# Antibody replacements at the surface of a RelE/ParE family toxin

The target is a RelE/ParE family toxin from a type II toxin-antitoxin system of Sedimentibacter sp., and the binder is an antibody Fv.

Target sequence: MTMKISILRLAKDDLKEIHIHLSGFGEKPSEKFRESFKKFCTNVKDNPPMYGQYKYNPVYRKAVILYDYLIFYQVDEDNNTVKIYRVLHGKRNTENFI

Starting Fv: VH: QVQLLESGGKLVKPGGSLRLSCAASGFTFSKYPMIWIRQAPGKGLEWISYINSDGSTTIYADSLMGRFTISRDNAKNSLYLQMNSLRTEDTAVYYCARDDYYDDDEVSLGPYFEHWGQGTLVTVSS VL: DIVMTQSPLSLPVTPGEPASISCRSSQSLLGLDLLTYLEWYLQKPGQSPQLLIYLLFLLLSGVPDRFSGSGSGTDFTLKISRVEAEDAGVYYCMQSLDDRFTFGGGTKVEIK

Backbone model:
Amino acid sequence: MTMKISILRLAKDDLKEIHIHLSGFGEKPSEKFRESFKKFCTNVKDNPPMYGQYKYNPVYRKAVILYDYLIFYQVDEDNNTVKIYRVLHGKRNTENFI
Amino acid sequence: QVQLLESGGKLVKPGGSLRLSCAASGFTFSKYPMIWIRQAPGKGLEWISYINSDGSTTIYADSLMGRFTISRDNAKNSLYLQMNSLRTEDTAVYYCARDDYYDDDEVSLGPYFEHWGQGTLVTVSS
Amino acid sequence: DIVMTQSPLSLPVTPGEPASISCRSSQSLLGLDLLTYLEWYLQKPGQSPQLLIYLLFLLLSGVPDRFSGSGSGTDFTLKISRVEAEDAGVYYCMQSLDDRFTFGGGTKVEIK
């Protein structure tokens, strides 16, 4: 069953920071990141538990996408929704997730 | 289970006034911005007004500023559109819709606009 | 306000064949958050508009995967891979970049 995707405000703010960071390297890195994020959304809509639970806080599932960015999300089965909470660089920001 | 139900559309003479209502249920109405959209017969969709969750901010399409007033009563889960100085070009089906950008504990970016009412027809004719 | 322009105005389609609808915006709909604020609606005769696609490419739950959305910051396309009879109606694009939402003029899809 195909789920809808909800992008929470913290994840929207993370995406703004990613855009600023990647823009420093030209326009292609941002385009490739958008394509990778789109692919994540497509995959998780069709198979919400596709990615494993985050071991330090198993309320979330964690996916790794291009440039080592991590997507933290939850599956709300009652509302047929995948909620994207955070999009963080694995080496720079994971300690601040909580 | 989100439900929006418009009412109050009827035949009105030019220069007249009319108040439309939109009754909301199945969600916490006070957490969401609301909008009005209209569609003249045989024509496309036109956004006309926006109101934020507590009613402190309203926005109107330029051509309608001054004649229409959007309002809400969060205690009654109701959205309103007061229409004054009606013209024949205001003839349309009027829809209310929920803006899914806003949420209680975290601002969420949900689908725009997933939830619409069925519409209410306003006819402005001599 | 952001102007949305659709083409074609009318699109007769044979069942089972693909369809493609264009929408253009007067300015980029790419947000600072790398999201593209473009929606697609279908309005069947006598019904309220129904959302099909939001944020350029995301299908709402229950929308068949024969629908897809794509595009750049100003040039957008809705594709139906194999048109079915229930796909008939008027399709609208809409920008949601700001709170002054604007719609395209609509594309009427007719099943031949």

The site combines a strand running through Lys4, Ile5, Ser6 and Ile7 with helical surfaces from Lys12 to His19 and Ser30 to Lys45. It is rich in lysines, with hydrophobic side chains between them. Numbering is sequential along each chain, rather than by an antibody convention. All structures and binding effects here are computed, with no laboratory measurement behind them.

## CDR-H3 and the tip of CDR-L1

The first mutant changes heavy-chain Tyr101 to Glu in CDR-H3 and light-chain Asp33 to Ser in CDR-L1. Predicted affinity falls sharply, with no reliable pose. Tyr101 has no regular contact, but Asp33 lies against target Lys12 and Lys16 and forms a salt bridge with Lys12. Losing that charge is a plausible cause, though the replacements are not separated. The starting design remains the running best.

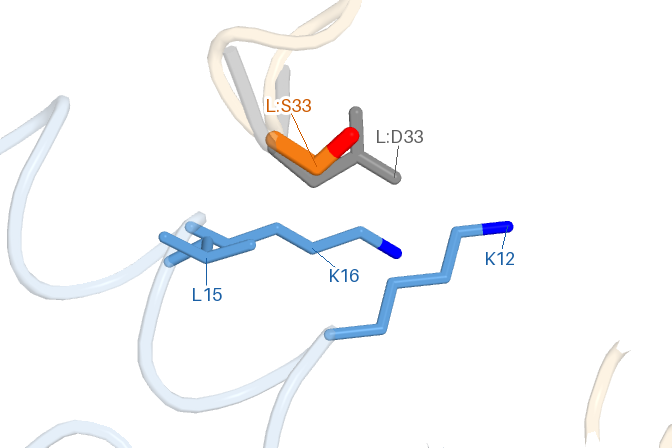
Light-chain Asp33 to Ser near target Lys12, Leu15 and Lys16, with the old side chain gray, the new one orange and target residues blue. Only one of the repeated predictions is pictured each time, with dashes for its possible hydrogen bonds; the discussion ignores those that don't recur across predictions.

Heavy-chain Leu109 to Ala, in CDR-H3, with light-chain Asp33 to Lys is predicted to be very harmful, and the model cannot place the antibody. In the running best, Leu109 rests on target Ile7 and shares a backbone hydrogen bond with it. Alanine offers less surface, while Lys33 would put a positive charge beside the target's lysines. Both are dropped.

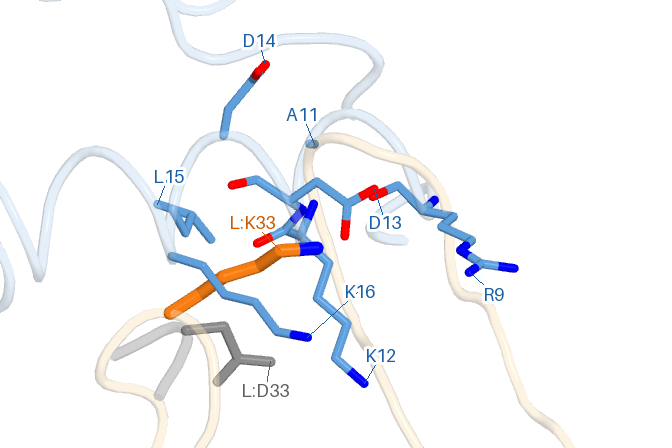
Light-chain Asp33 to Lys, overlaid on the earlier pose near target Lys12, Leu15 and Lys16.

Next come heavy-chain Tyr101 to Asn, Tyr102 to Asp and Tyr112 to Ile, all in CDR-H3, plus light-chain Leu34 to Phe in CDR-L1. Predicted affinity rises, making this the running best. The heavy-chain positions have no stable contact before or after. Phe34 keeps leucine's contacts with target His19, Phe33 and Arg34 and adds Leu15, Ile18 and Ser30. Light-chain Leu35 leaves target Leu15, and heavy-chain Pro111 meets target Lys4. The larger ring probably fills the space between helices better, although its contribution is not isolated.

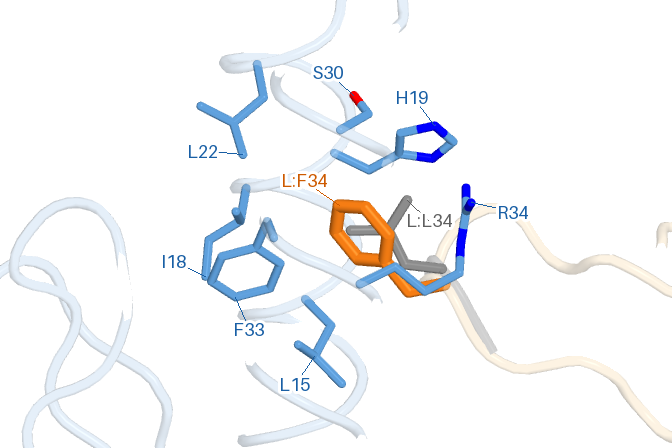
Light-chain Leu34 to Phe among target Leu15, Ile18, His19, Ser30, Phe33 and Arg34.

With light-chain Asp33 to Ile and Phe34 to Gly, the antibody is much less likely to bind, by the model, and has no dependable pose. Glycine removes the ring from between the helices, and isoleucine removes the acid beside target Lys12. Either loss could matter, so both original residues stay.

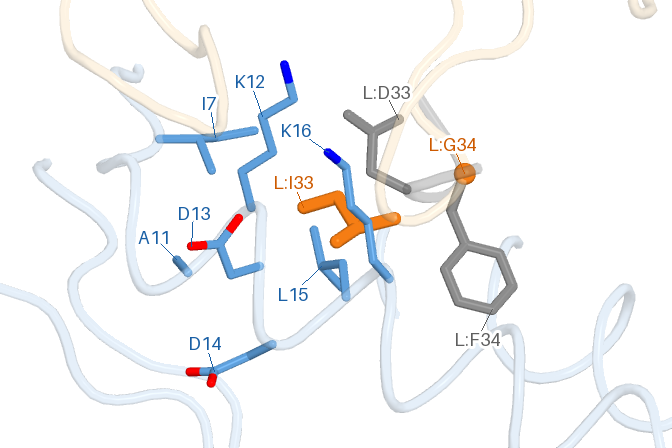
Light-chain Phe34 to Gly and Asp33 to Ile, overlaid on the earlier pose near target Lys12, Leu15 and Lys16.

Pairing heavy-chain Asp104 to Ser in CDR-H3 with light-chain Gly31 to Asp in CDR-L1 is predicted to be helpful, and both join the running best. Ser104 grazes target Arg9, where aspartate had no lasting contact. Asp31 gives up glycine's faint touch on target His19, and light-chain Leu32 loses its backbone hydrogen bond to that histidine. These contacts do not explain the gain.

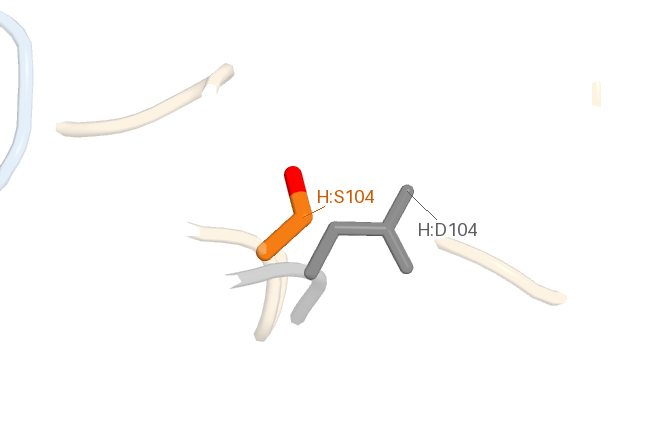
Heavy-chain Asp104 to Ser, with no target residue close enough to draw.

## The target strand and its neighbors

This mutant combines heavy-chain Asp105 to Ser, Leu109 to Arg and Pro111 to Arg in CDR-H3 with light-chain Leu58 to Lys in CDR-L2. Predicted affinity drops steeply, leaving no trustworthy pose, and none is kept. In the running best, Asp105 forms a salt bridge with target Arg9, while Leu109, Pro111 and Leu58 cover target Ile7, Lys4 and Ile5, respectively. Removing an acid and adding positive charges probably suits this basic surface poorly.

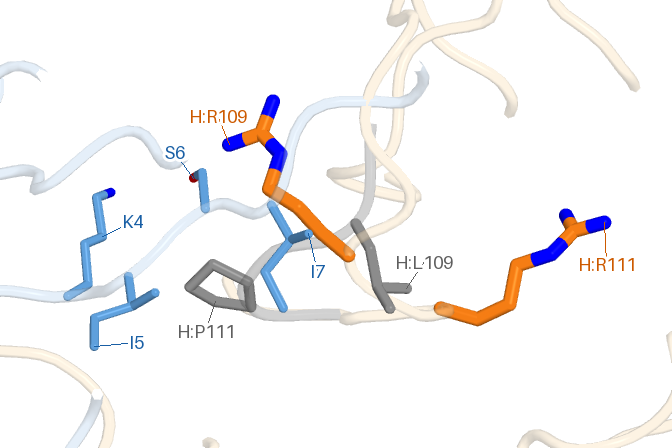
Heavy-chain Leu109 to Arg and Pro111 to Arg, overlaid on the earlier pose along target Lys4 to Ile7.

Light-chain Tyr54 to Ala, in the framework, and Leu60 to Pro, in CDR-L2, are together predicted to be very harmful. No convincing complex emerges, and the running best stands. Alanine cannot supply tyrosine's hydrogen bond to the target Ile5 backbone. Proline replaces a leucine lying against target Lys4 and may also distort the loop.

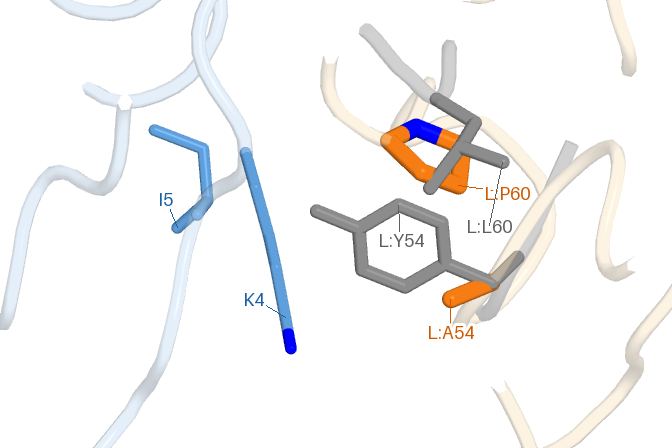
Light-chain Tyr54 to Ala and Leu60 to Pro beside target Lys4 and Ile5.

For light-chain Leu32 to Ile in CDR-L1 with Leu60 to Val, predicted affinity falls, so neither is retained. Leu32 only brushes target Leu15, Lys16 and His19, whereas Ile32 sits against Lys16, His19 and Ile20 and restores the backbone hydrogen bond to His19. The shorter Val60, however, loses target Lys4. That loss may outweigh the added helix contacts.

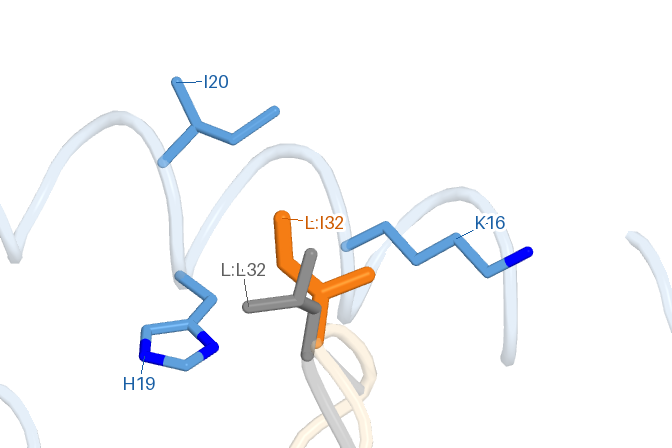
Light-chain Leu32 to Ile beside target Lys16, His19 and Ile20.

Heavy-chain Leu109 to Pro with light-chain Asn in place of CDR-L2 Leu56 makes binding more likely, by the model, and becomes the running best. Position 109 trades its hold on target Ile7 for a backbone hydrogen bond to Ser6 and packing against Leu8. Position 56 stays out of contact.

Elsewhere, heavy-chain Ser108 packs against target Lys83, light-chain Leu35 reaches target Lys12, and light-chain Leu32 regains its bond to target His19. The salt bridge from heavy-chain Asp105 disappears. Proline may favor a useful loop shape that alanine and arginine would not, but each came with other replacements.

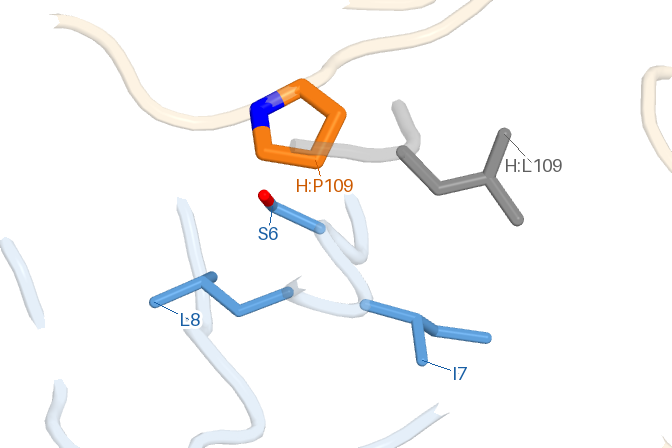
Heavy-chain Leu109 to Pro near target Ser6, Ile7 and Leu8, with the old binder overlaid on the new pose.

## The helical face

Changing heavy-chain Ser108 to Gly in CDR-H3 and light-chain Phe57 to Thr in CDR-L2 brings a large fall in predicted affinity. The pose becomes uncertain, and both are discarded. Ser108 hydrogen-bonds to target Lys83, and Phe57 spreads across target Lys38, Cys41 and Thr42. Glycine lacks the hydroxyl, and threonine is probably too small to cover that helix.

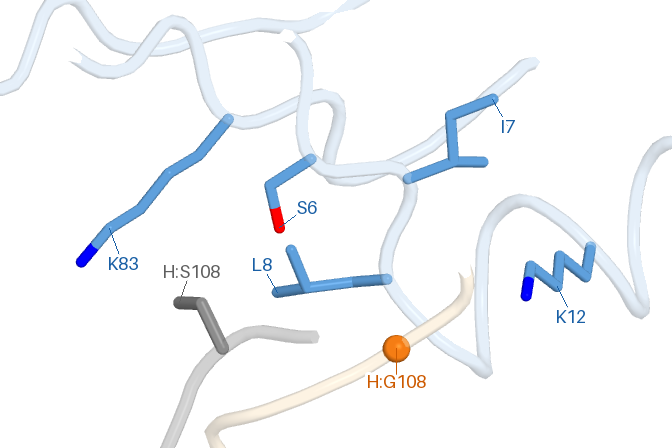
Heavy-chain Ser108 to Gly, overlaid on the earlier pose near target Ser6, Leu8 and Lys83.

Light-chain Leu30 to Pro, Leu32 to Val and Phe34 to Leu in CDR-L1, with Leu59 to Ser in CDR-L2, are predicted to be harmful and are not carried forward. Pro30 loses target Arg34, and Val32 swaps the His19 hydrogen bond for contact with target Lys16. Leu34 no longer reaches target Leu15, Ile18 or Ser30. Ser59 adds a hydrogen bond to target Lys45 alongside the existing backbone one, and light-chain Leu35 returns to target Leu15, but these apparently do not compensate.

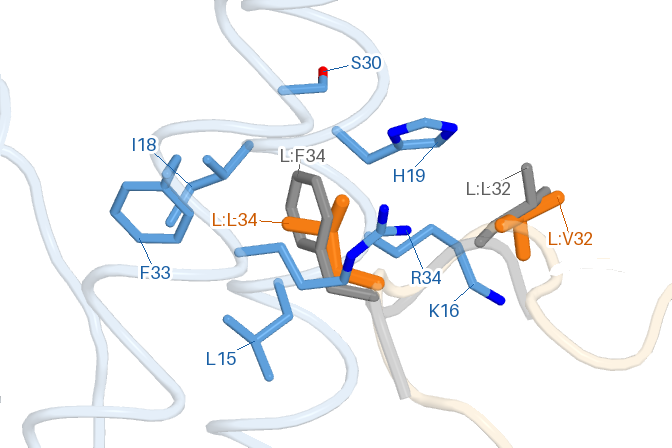
Light-chain Phe34 to Leu and Leu32 to Val near target Leu15, Lys16, His19 and Phe33.

A mutant with light-chain Leu30 to Ala and Leu35 to Ile, both in CDR-L1, is less likely to bind, by the model. Ile35 preserves the contacts with target Ile7 and Lys12, but Ala30 falls short of Arg34. The pose shifts: heavy-chain Ser108, Pro109 and Pro111 lose contacts with target Lys83, Ser6 and Lys4, respectively. Gains, including a salt bridge from heavy-chain Asp100 to target Lys4, seem insufficient, and the running best is unchanged.

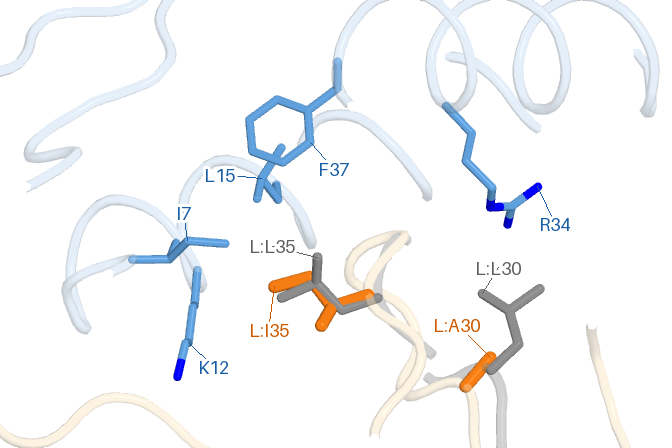
Light-chain Leu35 to Ile and Leu30 to Ala near target Ile7, Lys12 and Arg34.

Light-chain Asp33 to Tyr, Tyr54 to Glu, Phe57 to Gln and CDR-L2 Ser61 to Tyr send predicted affinity far down, without a credible pose. The set removes the acid beside target Lys12 and Lys16, the tyrosine bonded to target Ile5 and the ring over target Cys41. It also puts bulk where serine hydrogen-bonds to target Thr2 and Asn80. No single cause can be picked out, and none is adopted.

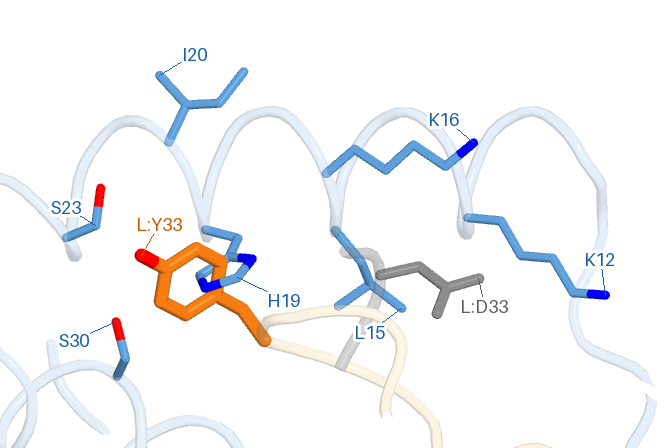
Light-chain Asp33 to Tyr, overlaid on the earlier pose near target Lys12, Lys16 and His19.

## Around target Lys4 and Ile5

Heavy-chain Asn101 to Asp with Glu114 to Tyr, both in CDR-H3, is predicted to be harmful, and the running best stays. Position 101 remains out of contact, while neutral Tyr114 loses glutamate's salt bridge to target Lys4. Heavy-chain Pro109 also leaves target Ser6 and Leu8, and Ser108 stops packing on target Lys83. The missing charge pair is a reasonable suspect.

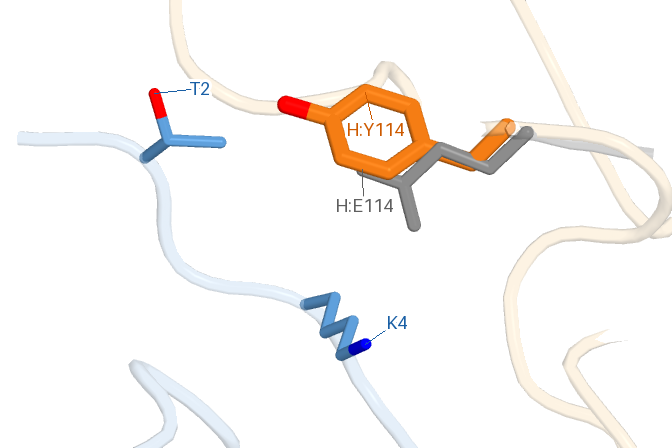
Heavy-chain Glu114 to Tyr near target Thr2 and Lys4.

With heavy-chain Pro33 to Ala in CDR-H1 and Val107 to Pro in CDR-H3, predicted affinity rises, giving a new running best. Neither position holds the target before or after, so the effect is probably indirect, through loop shape. Heavy-chain Asp100 and Pro109 gain backbone hydrogen bonds to target Lys4 and Lys12, respectively, and light-chain Tyr37 also bonds to Lys12. The packing of heavy-chain Ser108 on target Lys83 goes, as do Pro109's contacts with target Ser6 and Leu8.

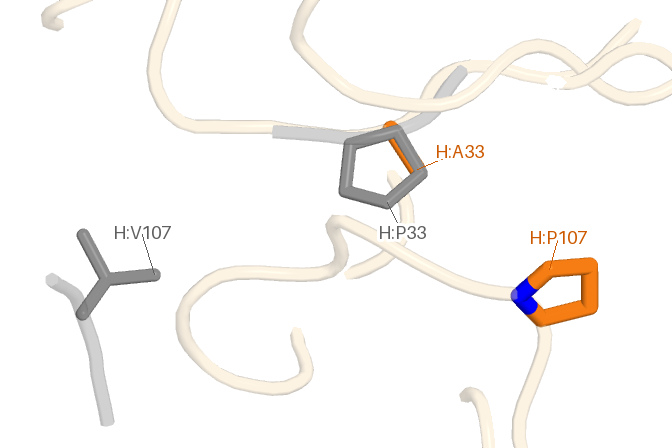
Heavy-chain Val107 to Pro and Pro33 to Ala, with the old binder overlaid on the new pose and no target residue near enough to draw.

Light-chain Leu32 to Pro and Leu58 to Phe lower predicted affinity and are left out. Pro32 keeps the backbone bond to target His19. Phe58 still touches target Cys41 and Lys45 but loses Ile5, and neighboring Phe57 comes off Cys41 and Thr42, suggesting crowding. Light-chain Leu59 gains a backbone bond to target Lys45, while heavy-chain Asp100 loses its bond to target Lys4.

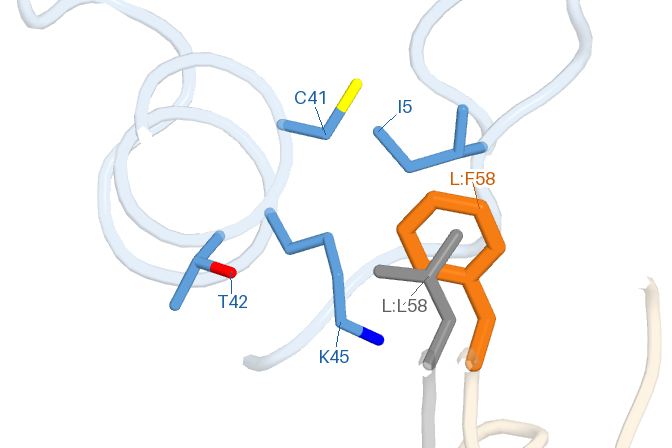
Light-chain Leu58 to Phe among target Ile5, Cys41, Thr42 and Lys45.

## What the target asks of a binder

The best design overall is the mutant that introduces heavy-chain Ala33 and Pro107. It also carries heavy-chain Asn101, Asp102, Ser104, Pro109 and Ile112, and light-chain Asp31, Phe34 and Asn56. Its interface is confidently modelled, and it is far more likely to bind than the start, by the model.

Final Fv: VH: QVQLLESGGKLVKPGGSLRLSCAASGFTFSKYAMIWIRQAPGKGLEWISYINSDGSTTIYADSLMGRFTISRDNAKNSLYLQMNSLRTEDTAVYYCARDDNDDSDEPSPGPIFEHWGQGTLVTVSS VL: DIVMTQSPLSLPVTPGEPASISCRSSQSLLDLDFLTYLEWYLQKPGQSPQLLIYLNFLLLSGVPDRFSGSGSGTDFTLKISRVEAEDAGVYYCMQSLDDRFTFGGGTKVEIK

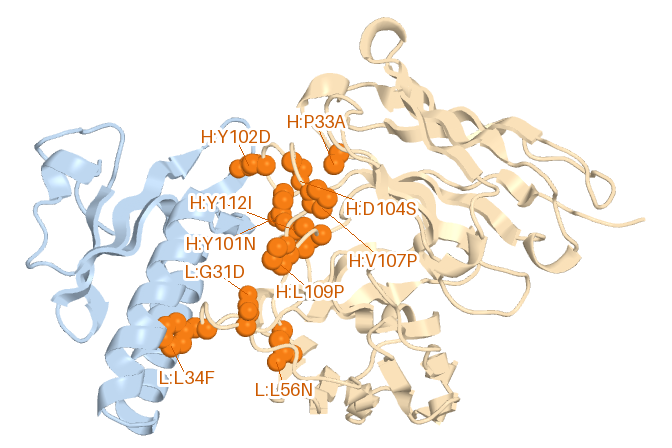
The final complex, with the target pale blue, the binder pale orange and side chains that differ from the start as orange spheres.

The predictions favor a light chain that covers the helices with hydrophobic side chains: aromatic Phe34 between target Leu15 and Phe33, Phe57 over target Cys41, and Leu35 and Leu58 against target Ile7 and Ile5. They also favor acidic Asp33 beside target Lys12 and Lys16, and hydroxyls at Tyr37, Tyr54 and Ser61 for hydrogen bonds to target Lys12, Ile5 and Thr2.

In the heavy chain, they favor a CDR-H3 with prolines at 107 and 109 and partners for the target's lysines. In the final model, Asp102 forms a salt bridge with target Lys83, while Asp100 and Ile112 engage target Lys4.

Because every replacement comes in a combination, individual preferences remain inferences. The predictions argue against adding positive charge at this site, removing light-chain Asp33 or heavy-chain Glu114, shrinking the contacting aromatics or light-chain Leu30 and Leu60, and enlarging light-chain Leu58.